Nanobody design against bacterial dihydropteroate synthase

The target is bacterial dihydropteroate synthase: MFVIGERINGMFRSVARAIRERDAAAIADLARRQVAAGAQALDLNTGPTGDDPAEVMTWLVQTVQEAVDVPLSMDSPKPAVVAAGLRACRGRAIINSTTGARERLDALLPLAQEFGASLIALTIDERGIPRNAAARAEIALGIVAAAVEAGLPTDRLYLDPIVLPVSAAQDQCREALEAIGAFRSLCQPPPHILIGLSNVSQGAPNRPLINRTYLVMAMALGVDAAIADPLDRDLMDALRTASILLNQEIYAEGYLQPQPAA

The starting nanobody, numbered sequentially rather than by an antibody scheme, is: QVQLVESGGGLVQPGGSLRLSCVDSRSFLSDYNTNWYRQAPGKERELVAALFIEGGPDYADSVKGRFTISRDNAKNTVYLQMRDLKPEDTAVYYCNLSGYSGSPDGPWGQGTQVTVSS

Predicted complex (target, then binder):
Amino acid sequence: MFVIGERINGMFRSVARAIRERDAAAIADLARRQVAAGAQALDLNTGPTGDDPAEVMTWLVQTVQEAVDVPLSMDSPKPAVVAAGLRACRGRAIINSTTGARERLDALLPLAQEFGASLIALTIDERGIPRNAAARAEIALGIVAAAVEAGLPTDRLYLDPIVLPVSAAQDQCREALEAIGAFRSLCQPPPHILIGLSNVSQGAPNRPLINRTYLVMAMALGVDAAIADPLDRDLMDALRTASILLNQEIYAEGYLQPQPAA
Amino acid sequence: QVQLVESGGGLVQPGGSLRLSCVDSRSFLSDYNTNWYRQAPGKERELVAALFIEGGPDYADSVKGRFTISRDNAKNTVYLQMRDLKPEDTAVYYCNLSGYSGSPDGPWGQGTQVTVSS
Repeated sequence: MFVIGERINGMFRSVARAIRERDAAAIADLARRQVAAGAQALDLNTGPTGDDPAEVMTWLVQTVQEAVDVPLSMDSPKPAVVAAGLRACRGRAIINSTTGARERLDALLPLAQEFGASLIALTIDERGIPRNAAARAEIALGIVAAAVEAGLPTDRLYLDPIVLPVSAAQDQCREALEAIGAFRSLCQPPPHILIGLSNVSQGAPNRPLINRTYLVMAMALGVDAAIADPLDRDLMDALRTASILLNQEIYAEGYLQPQPAA
Repeated sequence: QVQLVESGGGLVQPGGSLRLSCVDSRSFLSDYNTNWYRQAPGKERELVAALFIEGGPDYADSVKGRFTISRDNAKNTVYLQMRDLKPEDTAVYYCNLSGYSGSPDGPWGQGTQVTVSS
């Protein structure tokens, strides 16, 4: 299970303040804490900012890559902001994200090839959020076809079924899970499958319980990557337990031993 | 400074209409999903409507057919048009922004009060 840490996001009040003040120490500390807690990559999202978001993304990449040595995910709907992050990044990068829309694919597939980056693709296009697993798979097929045409290796493509909040779109929680199975059938070898986990619980009470329950369900269906909160210890314990139960990690009696740096 | 401000609330009789506005003078609402939430006294906050970066809007079942969310990109404003208002629609209404990668609950402003009373 590939975990991308979600916490360097300007939607969090403390991160918005650190960005506004250019508090590199606070960002670096948060990057180190996420990696120490089990994140294998870090997502970088400027949030809404009064500054130029391309300049903020550049600063985030520069700050984080001095503190940790993990792949960085450039999280923006704007190709120019993604490109700024890619240019600043010295290590492996992830584009977060394209969609099935032709204009976005045409902008982002060349960037993925130029920088050797992995690409997250949301299974949505100009027609809006798909309302069932089959509709998600149709869009996913178009994305795969475009990636193959552009020469993007399958192991650099992450399909996202688009997790929606249970509080607003309860029926879609199951449809996103069913789409995982459909995505695995699209091509051989199949691309990676990624979810933005925290979306499932947006606006609901008991978010940690909802998040870890949904993660375990998605893992059982074959999701292999998540953008998630590695600082949620119960979530990470559930992830490690599910990995053992799915025969993806060797059982050892001490597998839940406390993480260092706590 | 990025400022996300709700307005347009007020007192209205059952069956009436209001239009709420979510305005950001210094960032691009078209770059984000825009969500409307509401919270009645003593109740949990609930998502009412969402307008996605790509695609059409989505609504809670309790407001489908009565509420319409829309965006005016020239004014950088998202609207919630509320029709056929009922006493159970009485709440403070908030807007916030989200992306697709997972979202924290964002900071909540003051919101705008909607009161439906005869």

All structures and binding effects described here are computed predictions, not experimental measurements.

The first trial puts methionine in place of the binder's Leu97, a CDR3 residue that packs against the target's Met11 and Pro48. The mutation is predicted to destabilize the complex strongly. No reliable binding pose emerges, so the cause is uncertain, though the longer side chain may fit poorly.

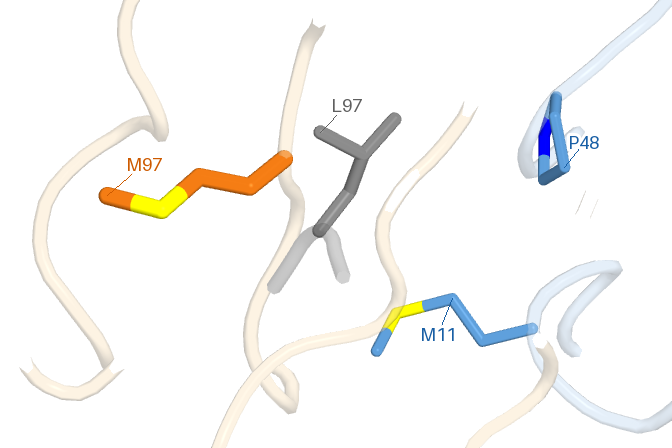
Methionine (orange) in place of Leu97 (gray), with the target's Met11 and Pro48 (blue). These views use one predicted model apiece and draw its polar contacts as dashes; the discussion ignores those that don't recur across predictions.

Phenylalanine in place of Tyr100 changes a CDR3 residue that rests on the target's Leu122 and hydrogen-bonds through its backbone to Asn199. A large destabilization is predicted, and the binder has no dependable placement. Only a hydroxyl is removed, and the original contacts do not explain why it would matter so much.

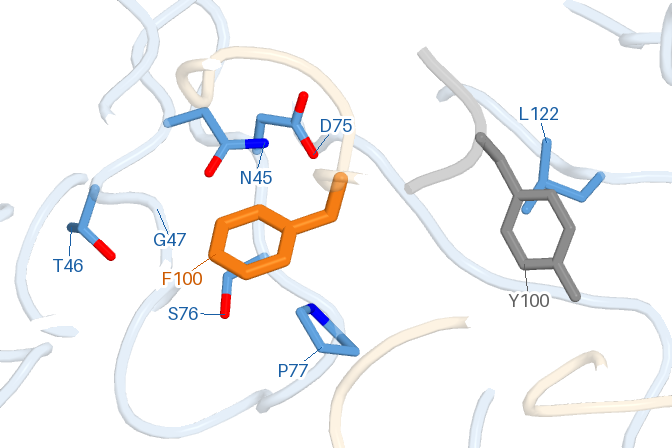
Phenylalanine in place of Tyr100, overlaid on the earlier pose near the target's Asp75, Pro77 and Leu122.

The next trial has leucine in place of Gly102, which in CDR3 grazes the target's Glu6, Asn9, Gly196, Ser198 and Asn199. This is predicted to destabilize the complex severely. The pose is uncertain, but a bulky, oily side chain plausibly finds no room in these mostly polar surroundings.

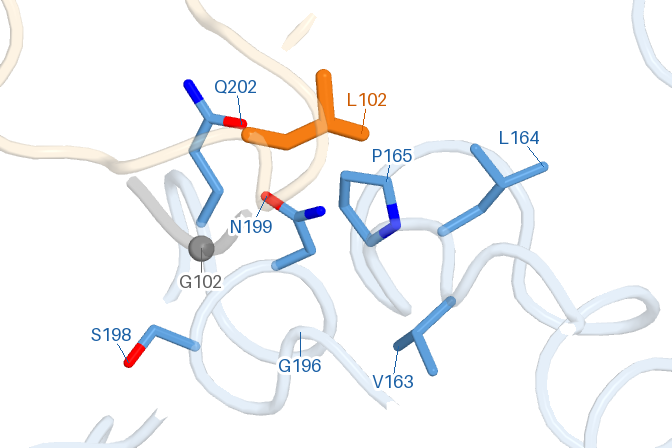
Leucine in place of Gly102, overlaid on the earlier pose near the target's Gly196, Ser198 and Asn199.

In CDR1, histidine goes in place of Tyr32, which lies against the target's Gly47 and Pro48 and hydrogen-bonds to the Gly47 backbone. The predicted complex is far less stable, with no trustworthy pose. The shorter ring may be unable to cover this loop and reach its backbone at once.

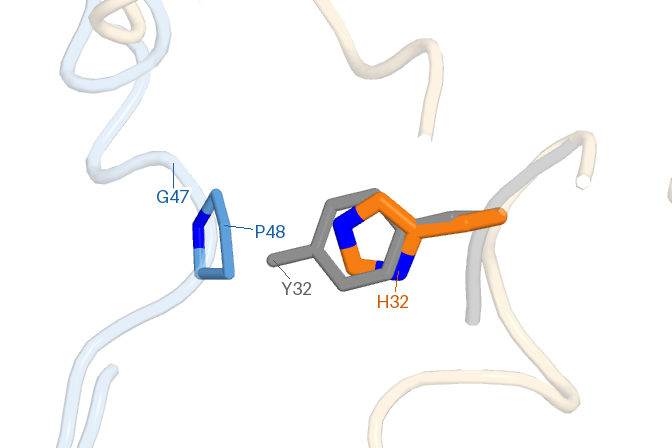
Histidine in place of Tyr32, overlaid on the earlier pose beside the target's Gly47 and Pro48.

Arginine in place of Glu54 reverses the charge of a CDR2 residue that touches and hydrogen-bonds to the target's Thr99. Predicted stability is essentially unchanged, and glutamate stays. The arginine forms a salt bridge with Asp75, hydrogen-bonds to the backbones of Ser76 and Asn96, and packs against Pro77. Repulsion from the target's nearby Arg104 may cancel these gains.

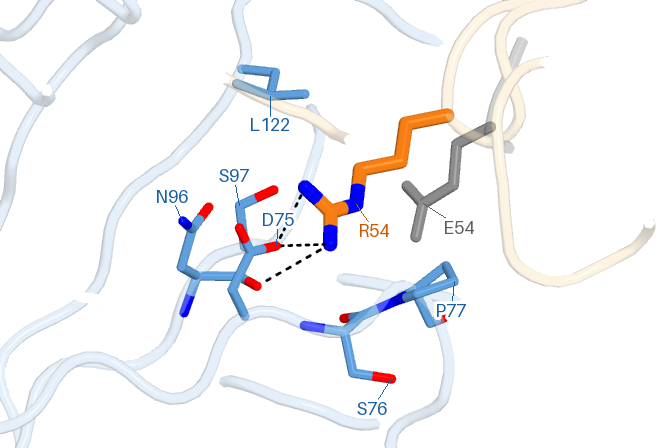
Arginine in place of Glu54, with the old binder overlaid on the new pose, near the target's Asp75, Ser76, Pro77 and Asn96.

Glycine in place of Tyr100 removes the side chain that lies on the target's Leu122. The mutation is predicted to destabilize the complex. No pose is well defined, but lost packing and a floppier loop are plausible causes.

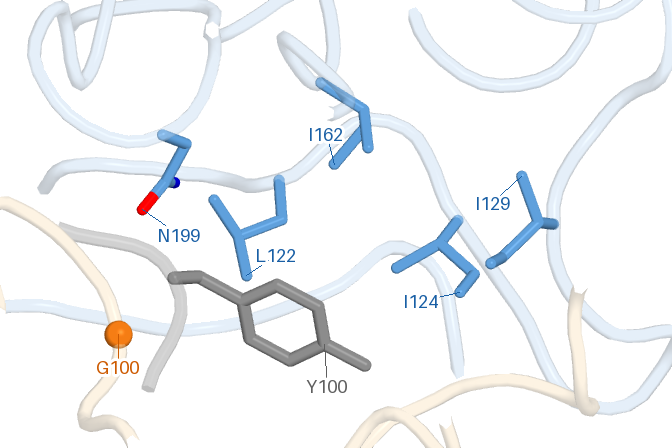
Glycine in place of Tyr100, with the target's Leu122, Ile162 and Asn199.

Another trial puts aspartate in place of Tyr100, exchanging the ring on the target's Leu122 for a short acid. Here the prediction is a large destabilization, again without a settled pose. A charge probably sits badly against this hydrophobic surface. The best design so far is still the starting sequence.

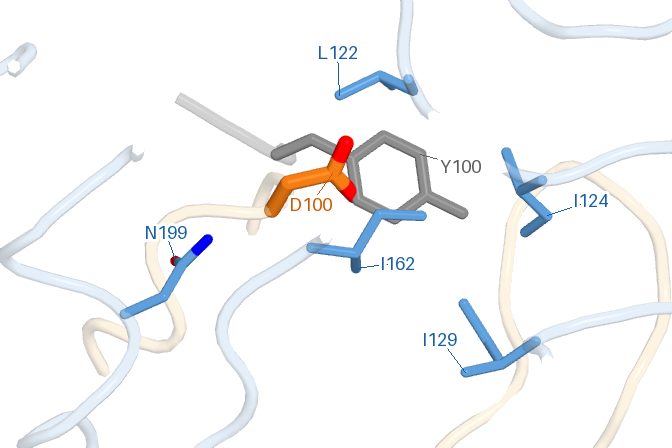
Aspartate in place of Tyr100, overlaid on the earlier pose near the target's Leu122, Ile162 and Asn199.

Tyrosine in place of Glu54 brings an aromatic ring to the position that contacts the target's Thr99. It is predicted to stabilize the complex and is carried forward. The tyrosine packs against Pro77, Thr99, Arg104, Leu122 and Ile124 and hydrogen-bonds to Arg104, so it likely fills a largely nonpolar patch better than either charged residue. Elsewhere, the binder's Asp31 shifts its packing from the target's Lys78 to Pro77, and Leu97 eases away from Pro48.

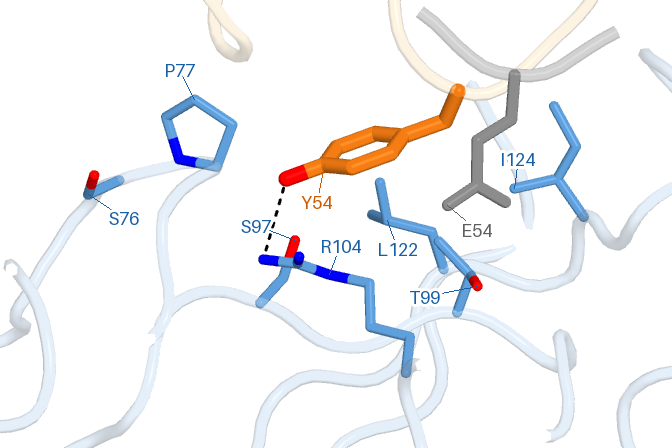
Tyrosine in place of Glu54, with the target's Pro77, Thr99, Arg104, Leu122 and Ile124.

Phenylalanine in place of the new Tyr54 keeps the ring on that patch but removes the hydrogen bond to the target's Arg104. The complex is predicted to be about as stable as the best design so far, which keeps tyrosine. Phenylalanine retains the packing except with Ile124, and the binder's Pro107 picks up the target's Met11. The ring therefore seems to matter more than the hydroxyl.

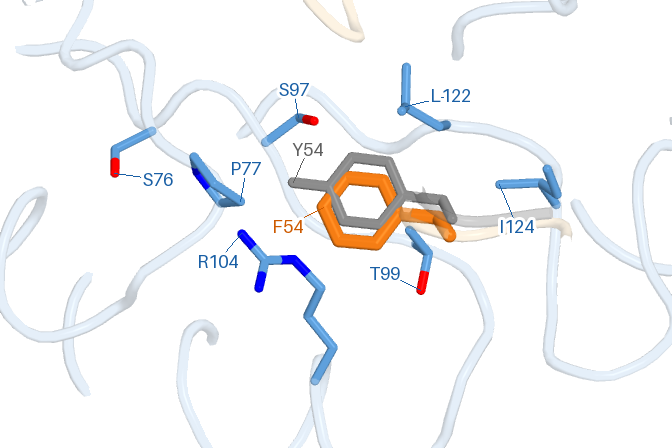
Phenylalanine in place of Tyr54, with the target's Pro77, Thr99, Arg104 and Leu122.

Next door in CDR2, valine goes in place of Ile53, which packs against the target's Pro77. No appreciable change in stability is predicted, and isoleucine remains. Valine only brushes Pro77, while the binder's Asp31 regains its packing on Lys78. The lost contact may be minor or compensated.

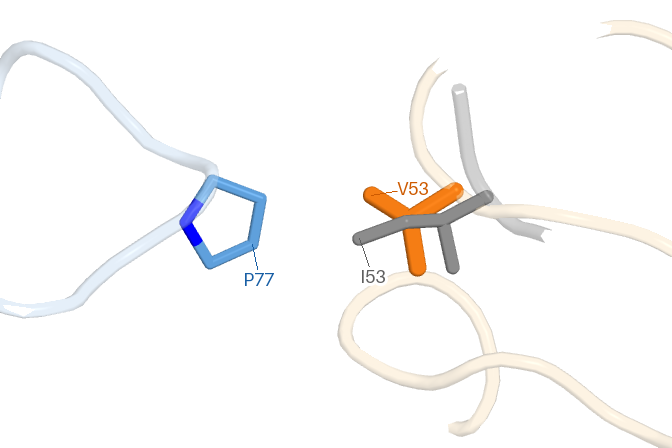
Valine in place of Ile53, beside the target's Pro77.

Serine in place of Leu97 shrinks a side chain that now only skims the target's Met11 and Pro48. The predicted effect is neutral, and leucine is retained. Serine keeps a faint contact with Met11. This position may tolerate a smaller side chain better than a longer one, although methionine was tested before Tyr54 was present.

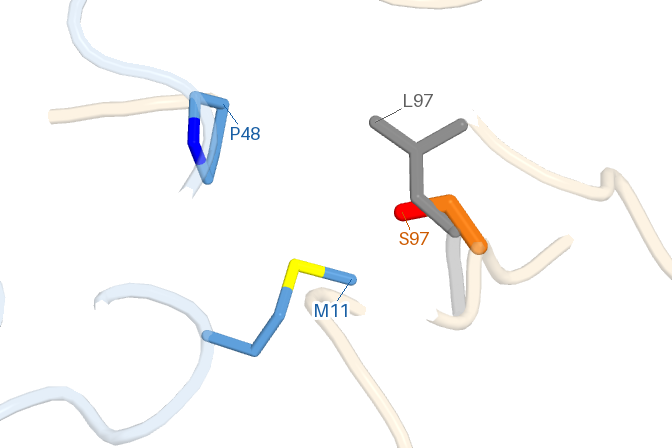
Serine in place of Leu97, with the target's Met11 and Pro48.

Glycine in place of Ser103 alters a CDR3 residue that, in the best design so far, lightly touches the target's Glu6, Asn9, Ser198 and Arg207. Stabilization is predicted, and the mutation joins Tyr54. The glycine backbone hydrogen-bonds to Ser198 and Arg207, probably because the loop can settle closer without a side chain. The binder's Asp105 loses its salt bridge to Arg207, while Asp31 gains packing on Lys78.

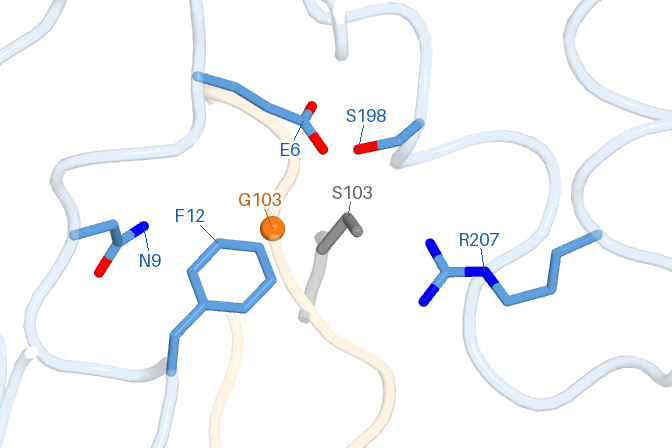
Glycine in place of Ser103, with the target's Glu6, Asn9, Ser198 and Arg207.

Alanine in place of Gly103 adds a methyl group where the backbone meets the target's Ser198 and Arg207. This is predicted to destabilize the complex, so glycine stays. Both backbone hydrogen bonds disappear, leaving a slight touch on Asn9. The binder's Asp105 trades packing on Arg207 for the salt bridge, and its Ser98 hydrogen-bonds to Gln202, but neither appears to compensate. As with serine, even a small side chain seems to hinder the loop's fit.

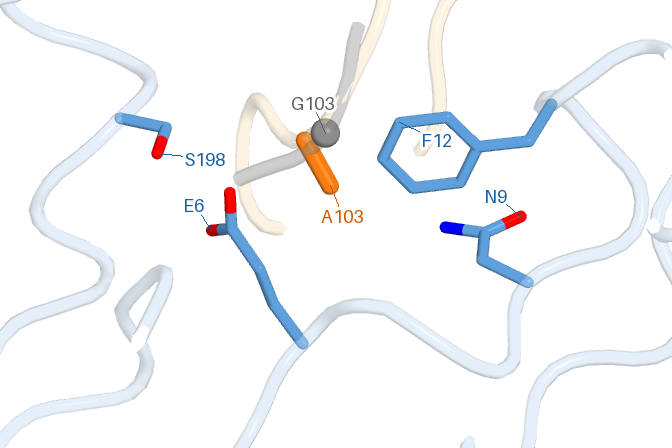
Alanine in place of Gly103, with the target's Glu6, Asn9, Phe12 and Ser198.

Valine in place of Asp58 removes a CDR2 salt bridge with the target's Arg131. The mutation is predicted to stabilize the complex and is kept alongside Tyr54 and Gly103. Valine packs against Ala168 and Ala169, and the binder's Leu47 gains contact with Pro165 and Gln202 while its Asn35 hydrogen-bonds to Gln202. Closer seating on this loop seems to outweigh the lost salt bridge and the lost contacts of the binder's Asp31 with Lys78 (packing only), Tyr54 with Ile124, and Gly103 with Ser198.

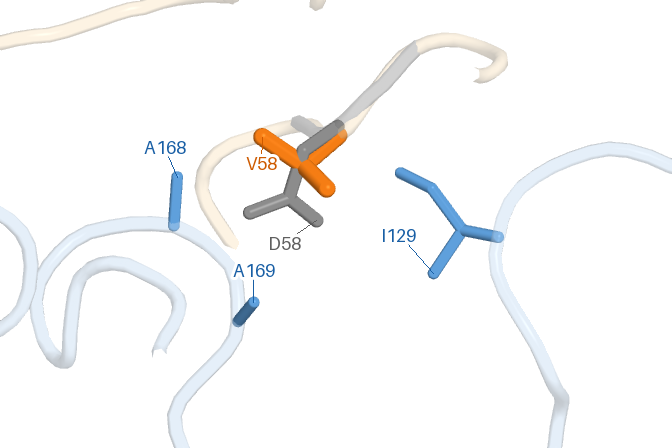
Valine in place of Asp58, with the old binder overlaid on the new pose, near the target's Ile129, Ala168 and Ala169.

Tyrosine in place of Phe52 adds a hydroxyl to a CDR2 ring lying on the target's Leu164 and Pro165. Predicted stability holds about level, and phenylalanine is kept. Tyrosine packs against Ile129 and Leu164 and hydrogen-bonds to Gln202, apparently an even trade for the Pro165 contact.

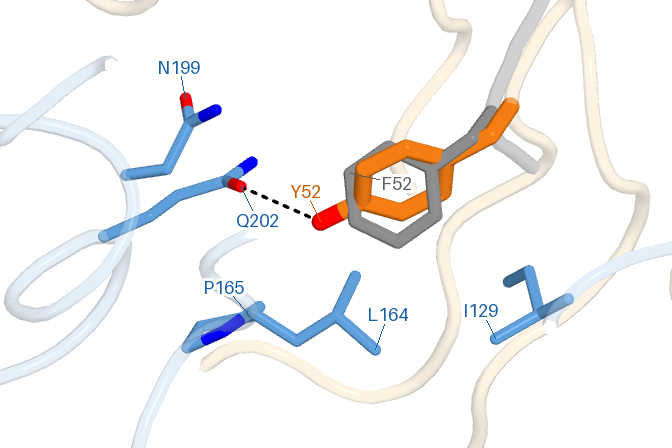
Tyrosine in place of Phe52, with the target's Ile129, Leu164, Pro165 and Gln202.

The best design overall carries Tyr54, Val58 and Gly103. Its interface is modelled with confidence, and its complex is predicted to be far more stable than the starting one.

Its sequence is: QVQLVESGGGLVQPGGSLRLSCVDSRSFLSDYNTNWYRQAPGKERELVAALFIYGGPVYADSVKGRFTISRDNAKNTVYLQMRDLKPEDTAVYYCNLSGYSGGPDGPWGQGTQVTVSS

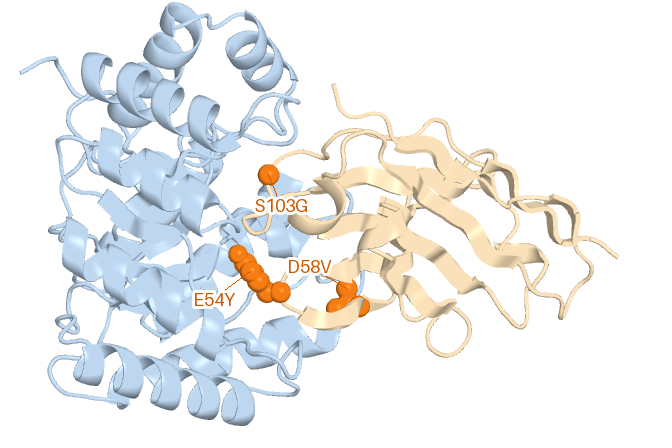
The final complex, with the target pale blue, the binder pale orange and the mutated side chains as orange spheres.

Against this target, the predictions favor an aromatic ring at binder position 54, over the target's Pro77, Thr99, Arg104 and Leu122, and a compact hydrophobic residue at 58, against Ala168 and Ala169. They favor keeping the binder's Tyr32 on the target's Gly47 and Pro48, and Tyr100 on Leu122 and Ile162, where even phenylalanine is a poor substitute. Glycine is preferred at binder positions 102 and 103. There is more latitude at 52, which accepts either ring tried, at 53, which accepts valine, and at 97, which accepts serine. The predictions argue against methionine at 97, histidine at 32, a charge at 54, 58 or 100, and added bulk in the glycine stretch of CDR3.